Q: Which surface of the target, UPF0301 protein ENJ84_13165, does this 69-residue minibinder cover?

Target: MEMNLSNHFLIAMPGMSDNNFVETLTLICEHNADGALGFIVNKPTQVAVAELLQQQAVQFDPTSALAQRALYTGGPVEPERGFVLHSTEKTWSTTMHISNAFSITASRDIIESSVKGEGPKKSLFLLGYAGWGPGQLEDEISSNTWLTSQAAPDILFDLPAEQRWRAAATRLGVDLSLLNASAGHA

Starting binder: MSEKDFIIAVFLILLRRFPGEDDDEFDDFLDMFFGGKKSKFLKKYFKKWKNSNKKERKELFKEFKKELR

Here is the predicted structure of the unmutated complex.
Amino acid sequence: MEMNLSNHFLIAMPGMSDNNFVETLTLICEHNADGALGFIVNKPTQVAVAELLQQQAVQFDPTSALAQRALYTGGPVEPERGFVLHSTEKTWSTTMHISNAFSITASRDIIESSVKGEGPKKSLFLLGYAGWGPGQLEDEISSNTWLTSQAAPDILFDLPAEQRWRAAATRLGVDLSLLNASAGHA
Amino acid sequence: MSEKDFIIAVFLILLRRFPGEDDDEFDDFLDMFFGGKKSKFLKKYFKKWKNSNKKERKELFKEFKKELR
Repeated sequence: MEMNLSNHFLIAMPGMSDNNFVETLTLICEHNADGALGFIVNKPTQVAVAELLQQQAVQFDPTSALAQRALYTGGPVEPERGFVLHSTEKTWSTTMHISNAFSITASRDIIESSVKGEGPKKSLFLLGYAGWGPGQLEDEISSNTWLTSQAAPDILFDLPAEQRWRAAATRLGVDLSLLNASAGHA
Repeated sequence: MSEKDFIIAVFLILLRRFPGEDDDEFDDFLDMFFGGKKSKFLKKYFKKWKNSNKKERKELFKEFKKELR
């Protein structure tokens, strides 16, 4: 078995040229010989979860903390498809397990549970995902496009979005400011 | 990589991760990552793929690539 980056973060290097991935932290949910799938986890949009709930015709309290949470872009693929990345204490109808720390669910029942206060303890609401074809991620790593680290739930769930990218690099002993001081910052 | 090649890659990633022995479970994962028309199309190919041998799967892949639009 070649490289397997499931349950790892991809940390975009400062020279990233693809605008979808500049200063992103991406969680890989599956990486095998046929390619990779992942979710950007540090890019909130201007759209709140309330808008998703309205589109799903789910009754909700518009003043609730849930309704006011940001929707994140998970990536450029299928940008209208919703996902919940979450802690693993519960499963729903269609839950893909990533590791002991992370699951991804797309079935409507997680939304219904969440509005009742019975949702996952920690979560991120995402639109779209990222993907790589066979060998593509491996080539990008060989070209120094990404740093990689084992995914950490505290970085993802316990930090504000704007701190996640740099925090992941710091865990590897890398200061991204020193690599990209003249090119701009997130 | 073209959109068609990418759809095929995602299908194969999922098939490798979830060996296709339980139709309902795999269909749910296709629904997770694909919109309705794409998902329906892929479910039809999953059924053909599941009932095929290694040689037949090579030919199904060629047909599959041709029929994506």

A: Its first two helices lie across strands and adjoining loops, covering a hydrophobic patch bordered by charged residues. All structures and binding changes here are computed predictions, unconfirmed by measurement.

Q: Binder V10 touches target L37, while I13 lies against target E30 and D34 through L37. S52 has no stable contact. Does V10I/I13V/S52A improve complementarity?

A: No, predicted binding is about unchanged, so the starting design remains the baseline. I10 adds target Y129, V13 loses target A36, and A52 stays unengaged. The small changes may offset each other.

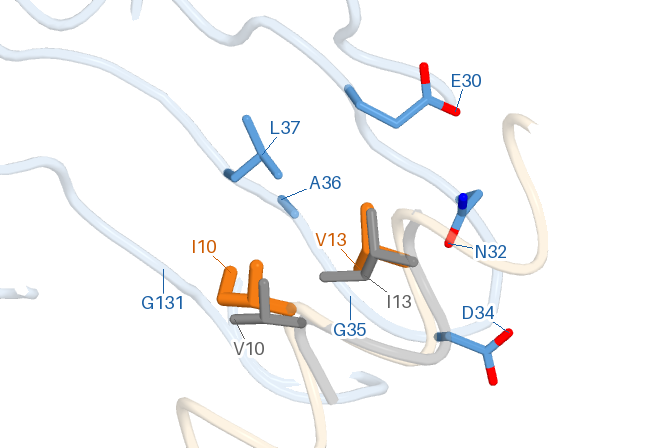
I13V and V10I near target E30, D34 and L37, with old side chains gray, new ones orange and target residues blue. Throughout, dashed lines are the polar contacts of just the one model drawn; the discussion ignores those that don't recur across predictions.

Q: Binder M1 touches target G133, and F6 meets target V77, Y129 and G131. Is M1L/F6I worth it?

A: Not for binding; little change is expected. L1 adds target Q136, and I6 trades target Y129 for W132. This edge seems to accept different hydrophobic shapes.

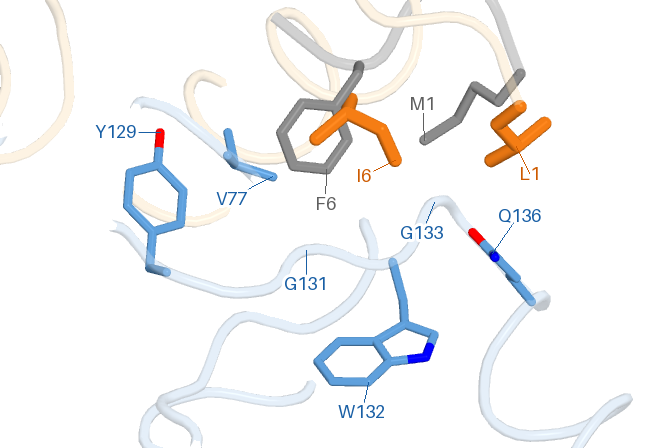
F6I and M1L near target V77, Y129, W132 and Q136.

Q: Binder F29 rests on target T94, T95 and M96, while E25 has no regular partner. With F6I included again, is F6I/E25T/F29M a gain-of-affinity mutant?

A: Yes, predicted affinity improves, and this becomes the baseline. Yet I6 keeps only target V77, M29 just grazes the old partners of F29, and T25 remains unengaged. The contacts do not explain the gain, and no single substitution can take credit.

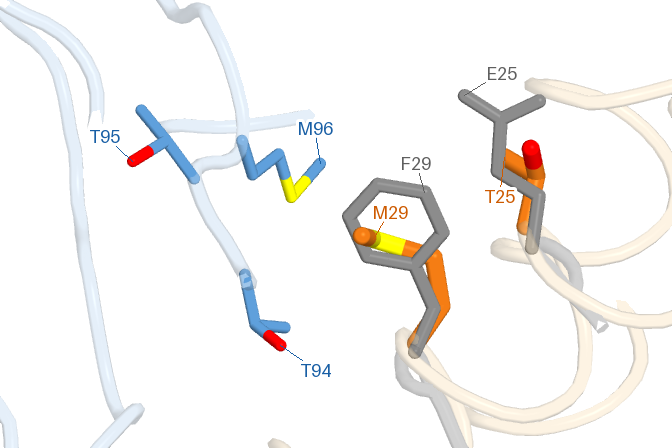
F29M and E25T with target T94, T95 and M96.

Q: Binder M1 now touches target W132 and G133, and L12 meets target D34. F33, in the second helix, nestles among target L37, F83, M96 and Y129. Does M1A/L12V/F33S improve the fit?

A: No, predicted binding worsens greatly, and no reliable bound arrangement emerges. A small, polar serine probably leaves the hydrophobic patch unfilled, though the other substitutions may contribute.

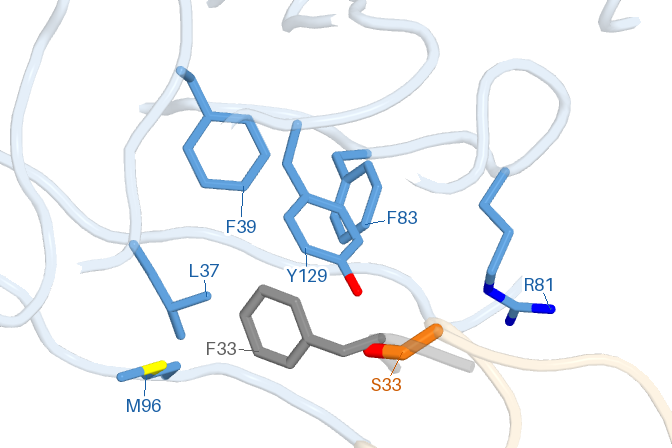
F33S laid onto the baseline pose, with target L37, F83, M96 and Y129.

Q: Binder A9 skims target D34, W132 and G133, D31 has a backbone hydrogen bond with target R81, and K38 forms a salt bridge with target E78. Is A9R/D31N/K38R worthwhile?

A: Probably not; binding is predicted to fall. N31 and R38 preserve those polar links, while R9 leans on target G133 and binder M1 loses it. The bulky arginine at position 9 may crowd this edge.

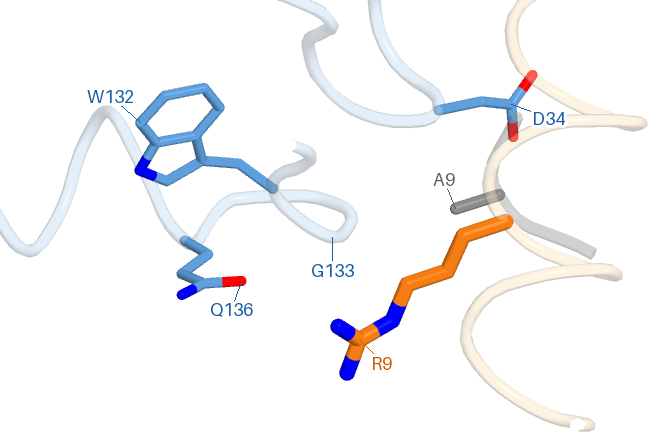
A9R near target D34, W132, G133 and Q136.

Q: Binder R17 forms a salt bridge with target E30 and a hydrogen bond to the target's H97 backbone. Binder G35, in a loop, brushes target E78 and R81. Does R17I/G35S gain affinity?

A: No, it reduces predicted affinity. S35 hydrogen-bonds to target E78, and I17 still touches E30 but cannot pair with its charge. The lost salt bridge is a plausible cause.

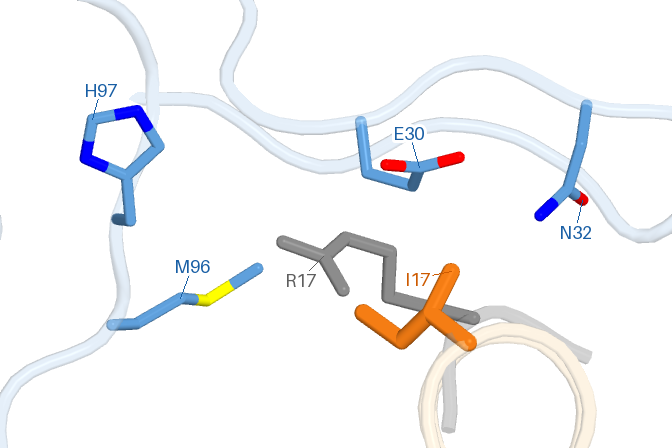
R17I near target E30, N32, M96 and H97.

Q: Binder I6 touches target V77, and F33 occupies the hydrophobic patch. Does I6F/F33V improve complementarity?

A: No, modelled binding is far worse, and the binder cannot be placed with confidence. Since F6 is tolerated in the starting design, suspicion falls on V33, which is hydrophobic but probably too short to replace the ring.

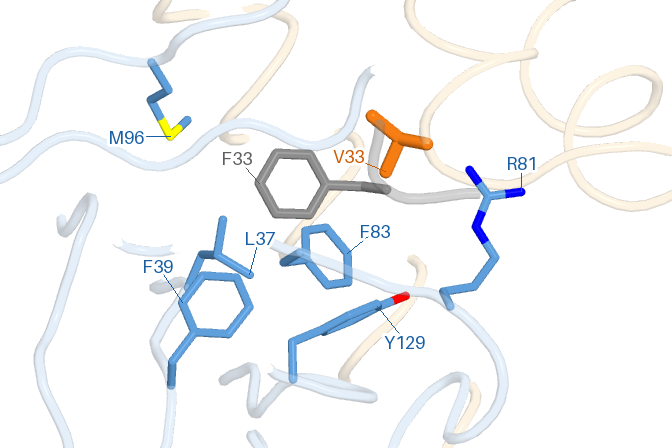
F33V with target L37, F83, M96 and Y129.

Q: I'm thinking about K54P/F64L, in the binder's fourth helix, where neither residue has a lasting target contact. Worth it?

A: Not for binding; no real change is expected. Both new residues stay off the interface, which probably explains the tolerance, although proline can disturb a helix.

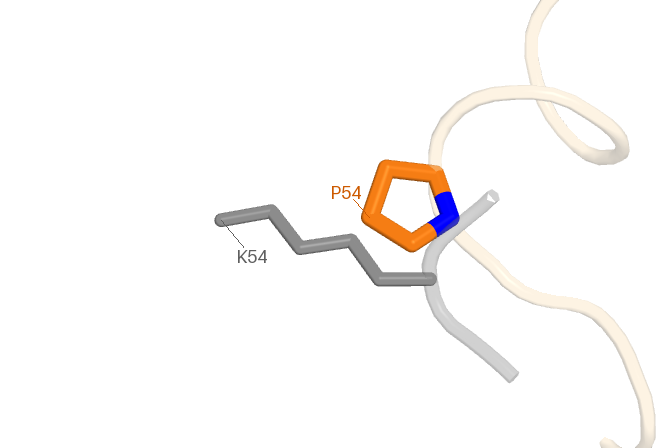
K54P, with no target residue close enough to draw.

Q: Binder M32 lies against target F83, T94, M96 and A106, with a backbone hydrogen bond to R81. L14 grazes target L37, and M1 meets target W132 and G133. Is M1A/L14I/M32I a gain-of-affinity mutant?

A: No, computed affinity drops. I32 loses target M96 and the R81 bond, I14 has no stable contact, and A1 shifts to target Q136. Branched isoleucine may lack the reach of flexible methionine, though its effect is not isolated.

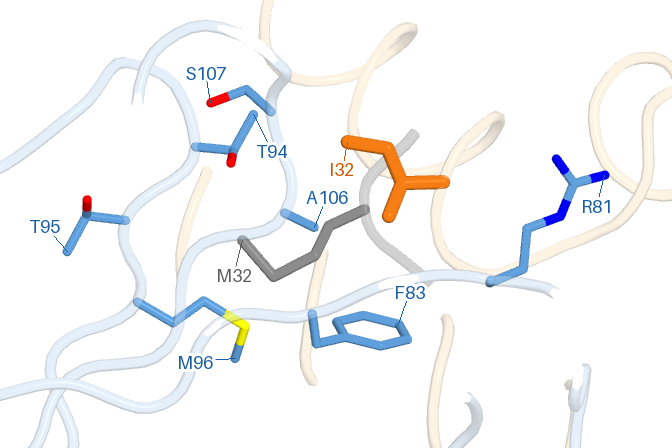
M32I among target R81, F83, T94, M96 and A106.

Q: Binder I13 covers target E30 and D34 through L37, and R17 engages target E30 and H97. Does I13V/R17K make a better fit?

A: No, predicted binding stays about level. V13 gives up target A36 and L37 but rests against N32. K17 loses the bond to target H97, touches M96 and keeps the E30 salt bridge, suggesting that either positive side chain serves.

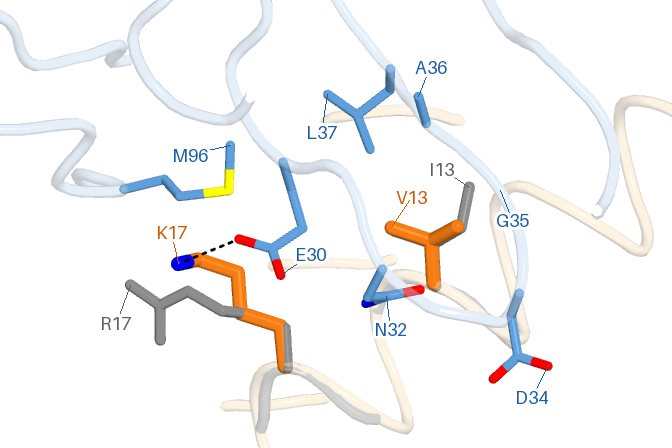
I13V and R17K near target E30, N32, L37 and M96.

Q: Binder L12 touches target D34, and F34 has a backbone hydrogen bond with target R81. Is L12F/F34I worth making?

A: Not for binding, which is expected to stay similar. F12 keeps target D34, while I34 only skims target R81 and Y129. The salt bridge from binder K38 also disappears, so these peripheral links appear dispensable.

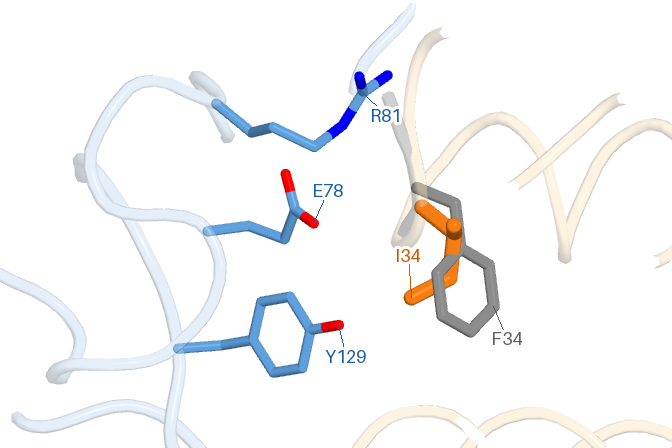
F34I near target E78, R81 and Y129.

Q: Binder M32 reaches target F83, T94, M96 and A106, and binder G35 lies lightly against target E78 and R81. Does M32V/G35V raise affinity?

A: No, predicted affinity falls sharply. V32 loses target M96, V35 adds no firm contact, and binder F34 loses its backbone bond to target R81. Valine may be too short at 32, and may strain a loop suited to glycine at 35.

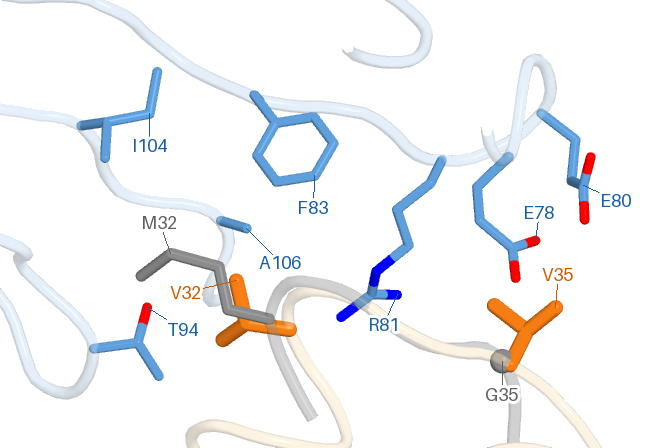
M32V and G35V near target E78, R81, F83 and T94.

Q: S39 and L42, in the binder's third helix, make no sustained contact with the target. Does S39A/L42M improve complementarity?

A: Predicted binding does improve, and this becomes the baseline. Neither new residue engages the target, but binder I6 moves from target V77 to G131 and W132, and V10 from target L37 to Y129. Alanine's preference for helices or altered internal packing might help indirectly; the contacts offer no clear explanation.

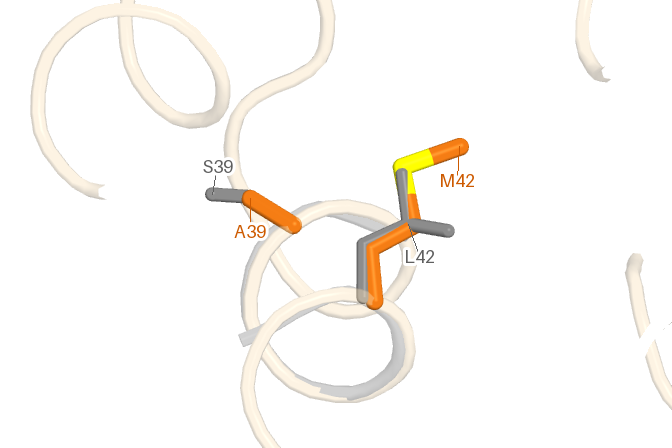
S39A and L42M, with no target residue near enough to show.

Q: Binder I7 brushes target V77 and E78, I13 still covers target E30 and D34 through L37, and loop residue F18 rests on target M96. Is I7L/I13V/F18Y worth it?

A: Not for binding; about the same is expected. L7 remains marginal, V13 again loses target A36 and L37, and Y18 only grazes target M96. These conservative changes seem to be tolerated together.

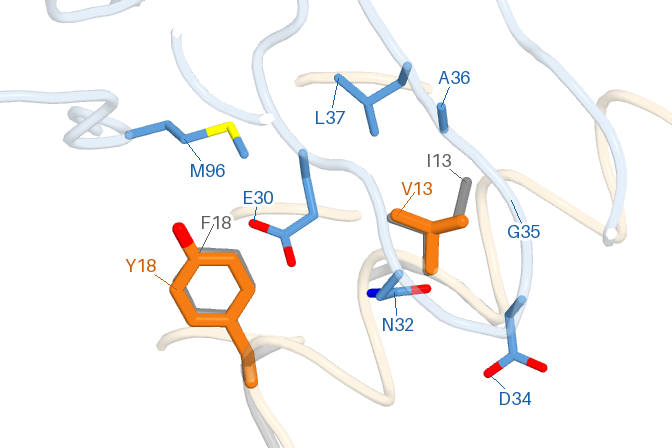
I13V and F18Y near target E30, D34, L37 and M96.

Q: Binder M32 and F33 share target F83 and M96, with F33 also touching target L37, F39 and Y129. Is M32D/F33Y a gain-of-affinity mutant?

A: No, it lowers modelled affinity. D32 hydrogen-bonds to target T94 but loses F83, M96 and the R81 bond, while Y33 loses target F39 and M96. A charge and a hydroxyl probably suit this oily surface poorly, since both are costly to remove from water.

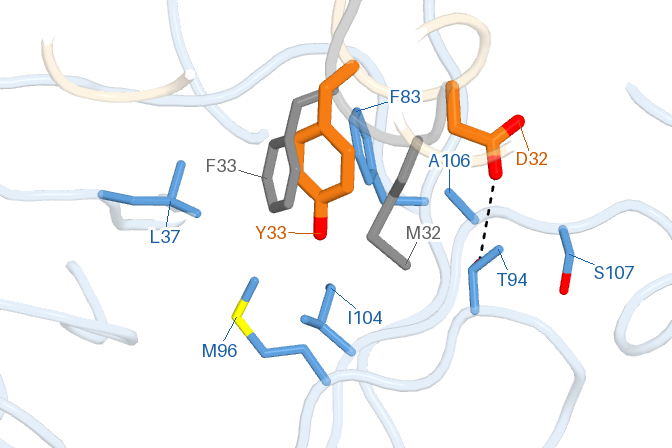
F33Y and M32D among target L37, F83, T94 and M96.

Q: Binder R17 and K38 pair with target E30 and E78 respectively, and F33 fills the hydrophobic patch. Does R17Y/F33W/K38Q improve the interface?

A: No, predicted binding is much worse. W33 keeps the partners of F33, but both salt bridges go: Y17 hydrogen-bonds to target E30, and Q38 hardly reaches target E78. Binder I13 also loses part of its footing. Lost charge pairing, an oversized ring or both could be responsible.

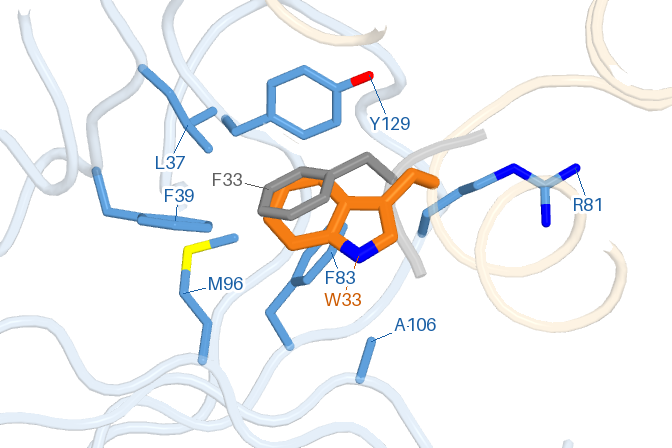
F33W among target L37, F39, F83, M96 and Y129.

Q: Binder R16 touches target N32 and forms a salt bridge with target D34, R17 pairs with target E30, and F33 sits on the patch. Is R16L/R17E/F33D worthwhile?

A: Probably not; binding is predicted to fall steeply, leaving no trustworthy pose. Likely reasons are the removal of positive charges facing acidic target residues and the placement of a carboxylate against hydrophobic ones.

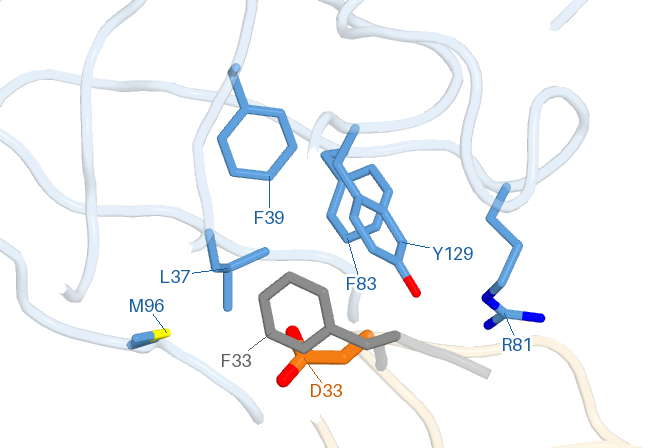
F33D laid onto the baseline pose, with target L37, F39, F83 and Y129.

Q: Binder A9 skims target D34 and W132 through P134, F18 rests on target M96, and D28 grazes target T94. Does A9S/F18R/D28Q increase affinity?

A: No, predicted affinity declines. S9 hydrogen-bonds to the target's D34 backbone and Q28 settles against target T94, but R18 leaves the interface. Replacing an aromatic ring with a charge may cost more than the new contacts return.

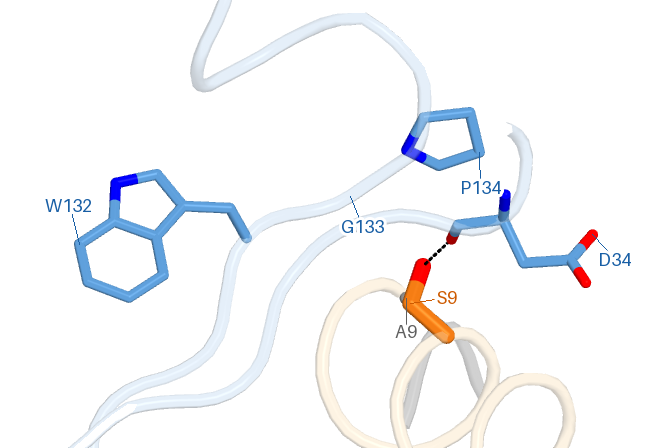
A9S near target D34, W132, G133 and P134.

Q: Which design comes out best overall?

A: The one carrying F6I/E25T/F29M/S39A/L42M, which has a confidently modelled interface and is predicted to bind better than the start.

Its sequence: MSEKDIIIAVFLILLRRFPGEDDDTFDDMLDMFFGGKKAKFMKKYFKKWKNSNKKERKELFKEFKKELR

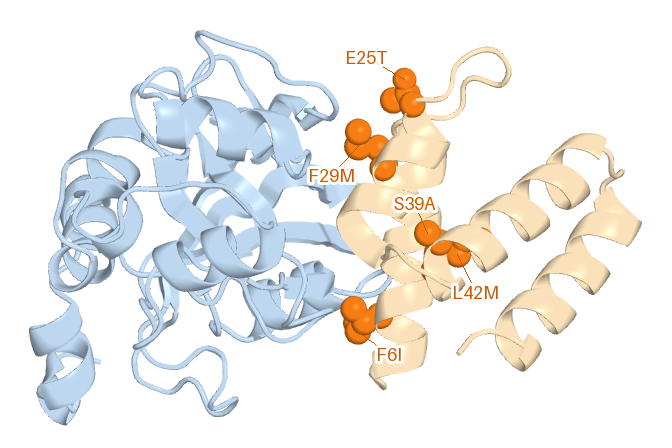
The final complex, with the target pale blue, the binder pale orange and side chains that differ from the start as orange spheres.

Q: What does this target want from a binder?

A: The predictions favor phenylalanine at binder position 33 and a long, flexible methionine at 32, together covering the hydrophobic patch around target F83 and M96. They also favor arginine or lysine at 17, facing target E30. Binder R16 complements target D34, though the evidence for needing it is thinner. Along the first helix, hydrophobic residues at 6, 10 and 13 can vary somewhat in size, and an aromatic residue suits 18.

Because the substitutions come in groups, these preferences are inferences, and F6I/E25T/F29M and S39A/L42M are best carried as sets. The predictions argue against shortening or charging 32, making 33 smaller, larger or more polar, removing the positive charge at 17 and, less clearly, replacing binder A9 or G35.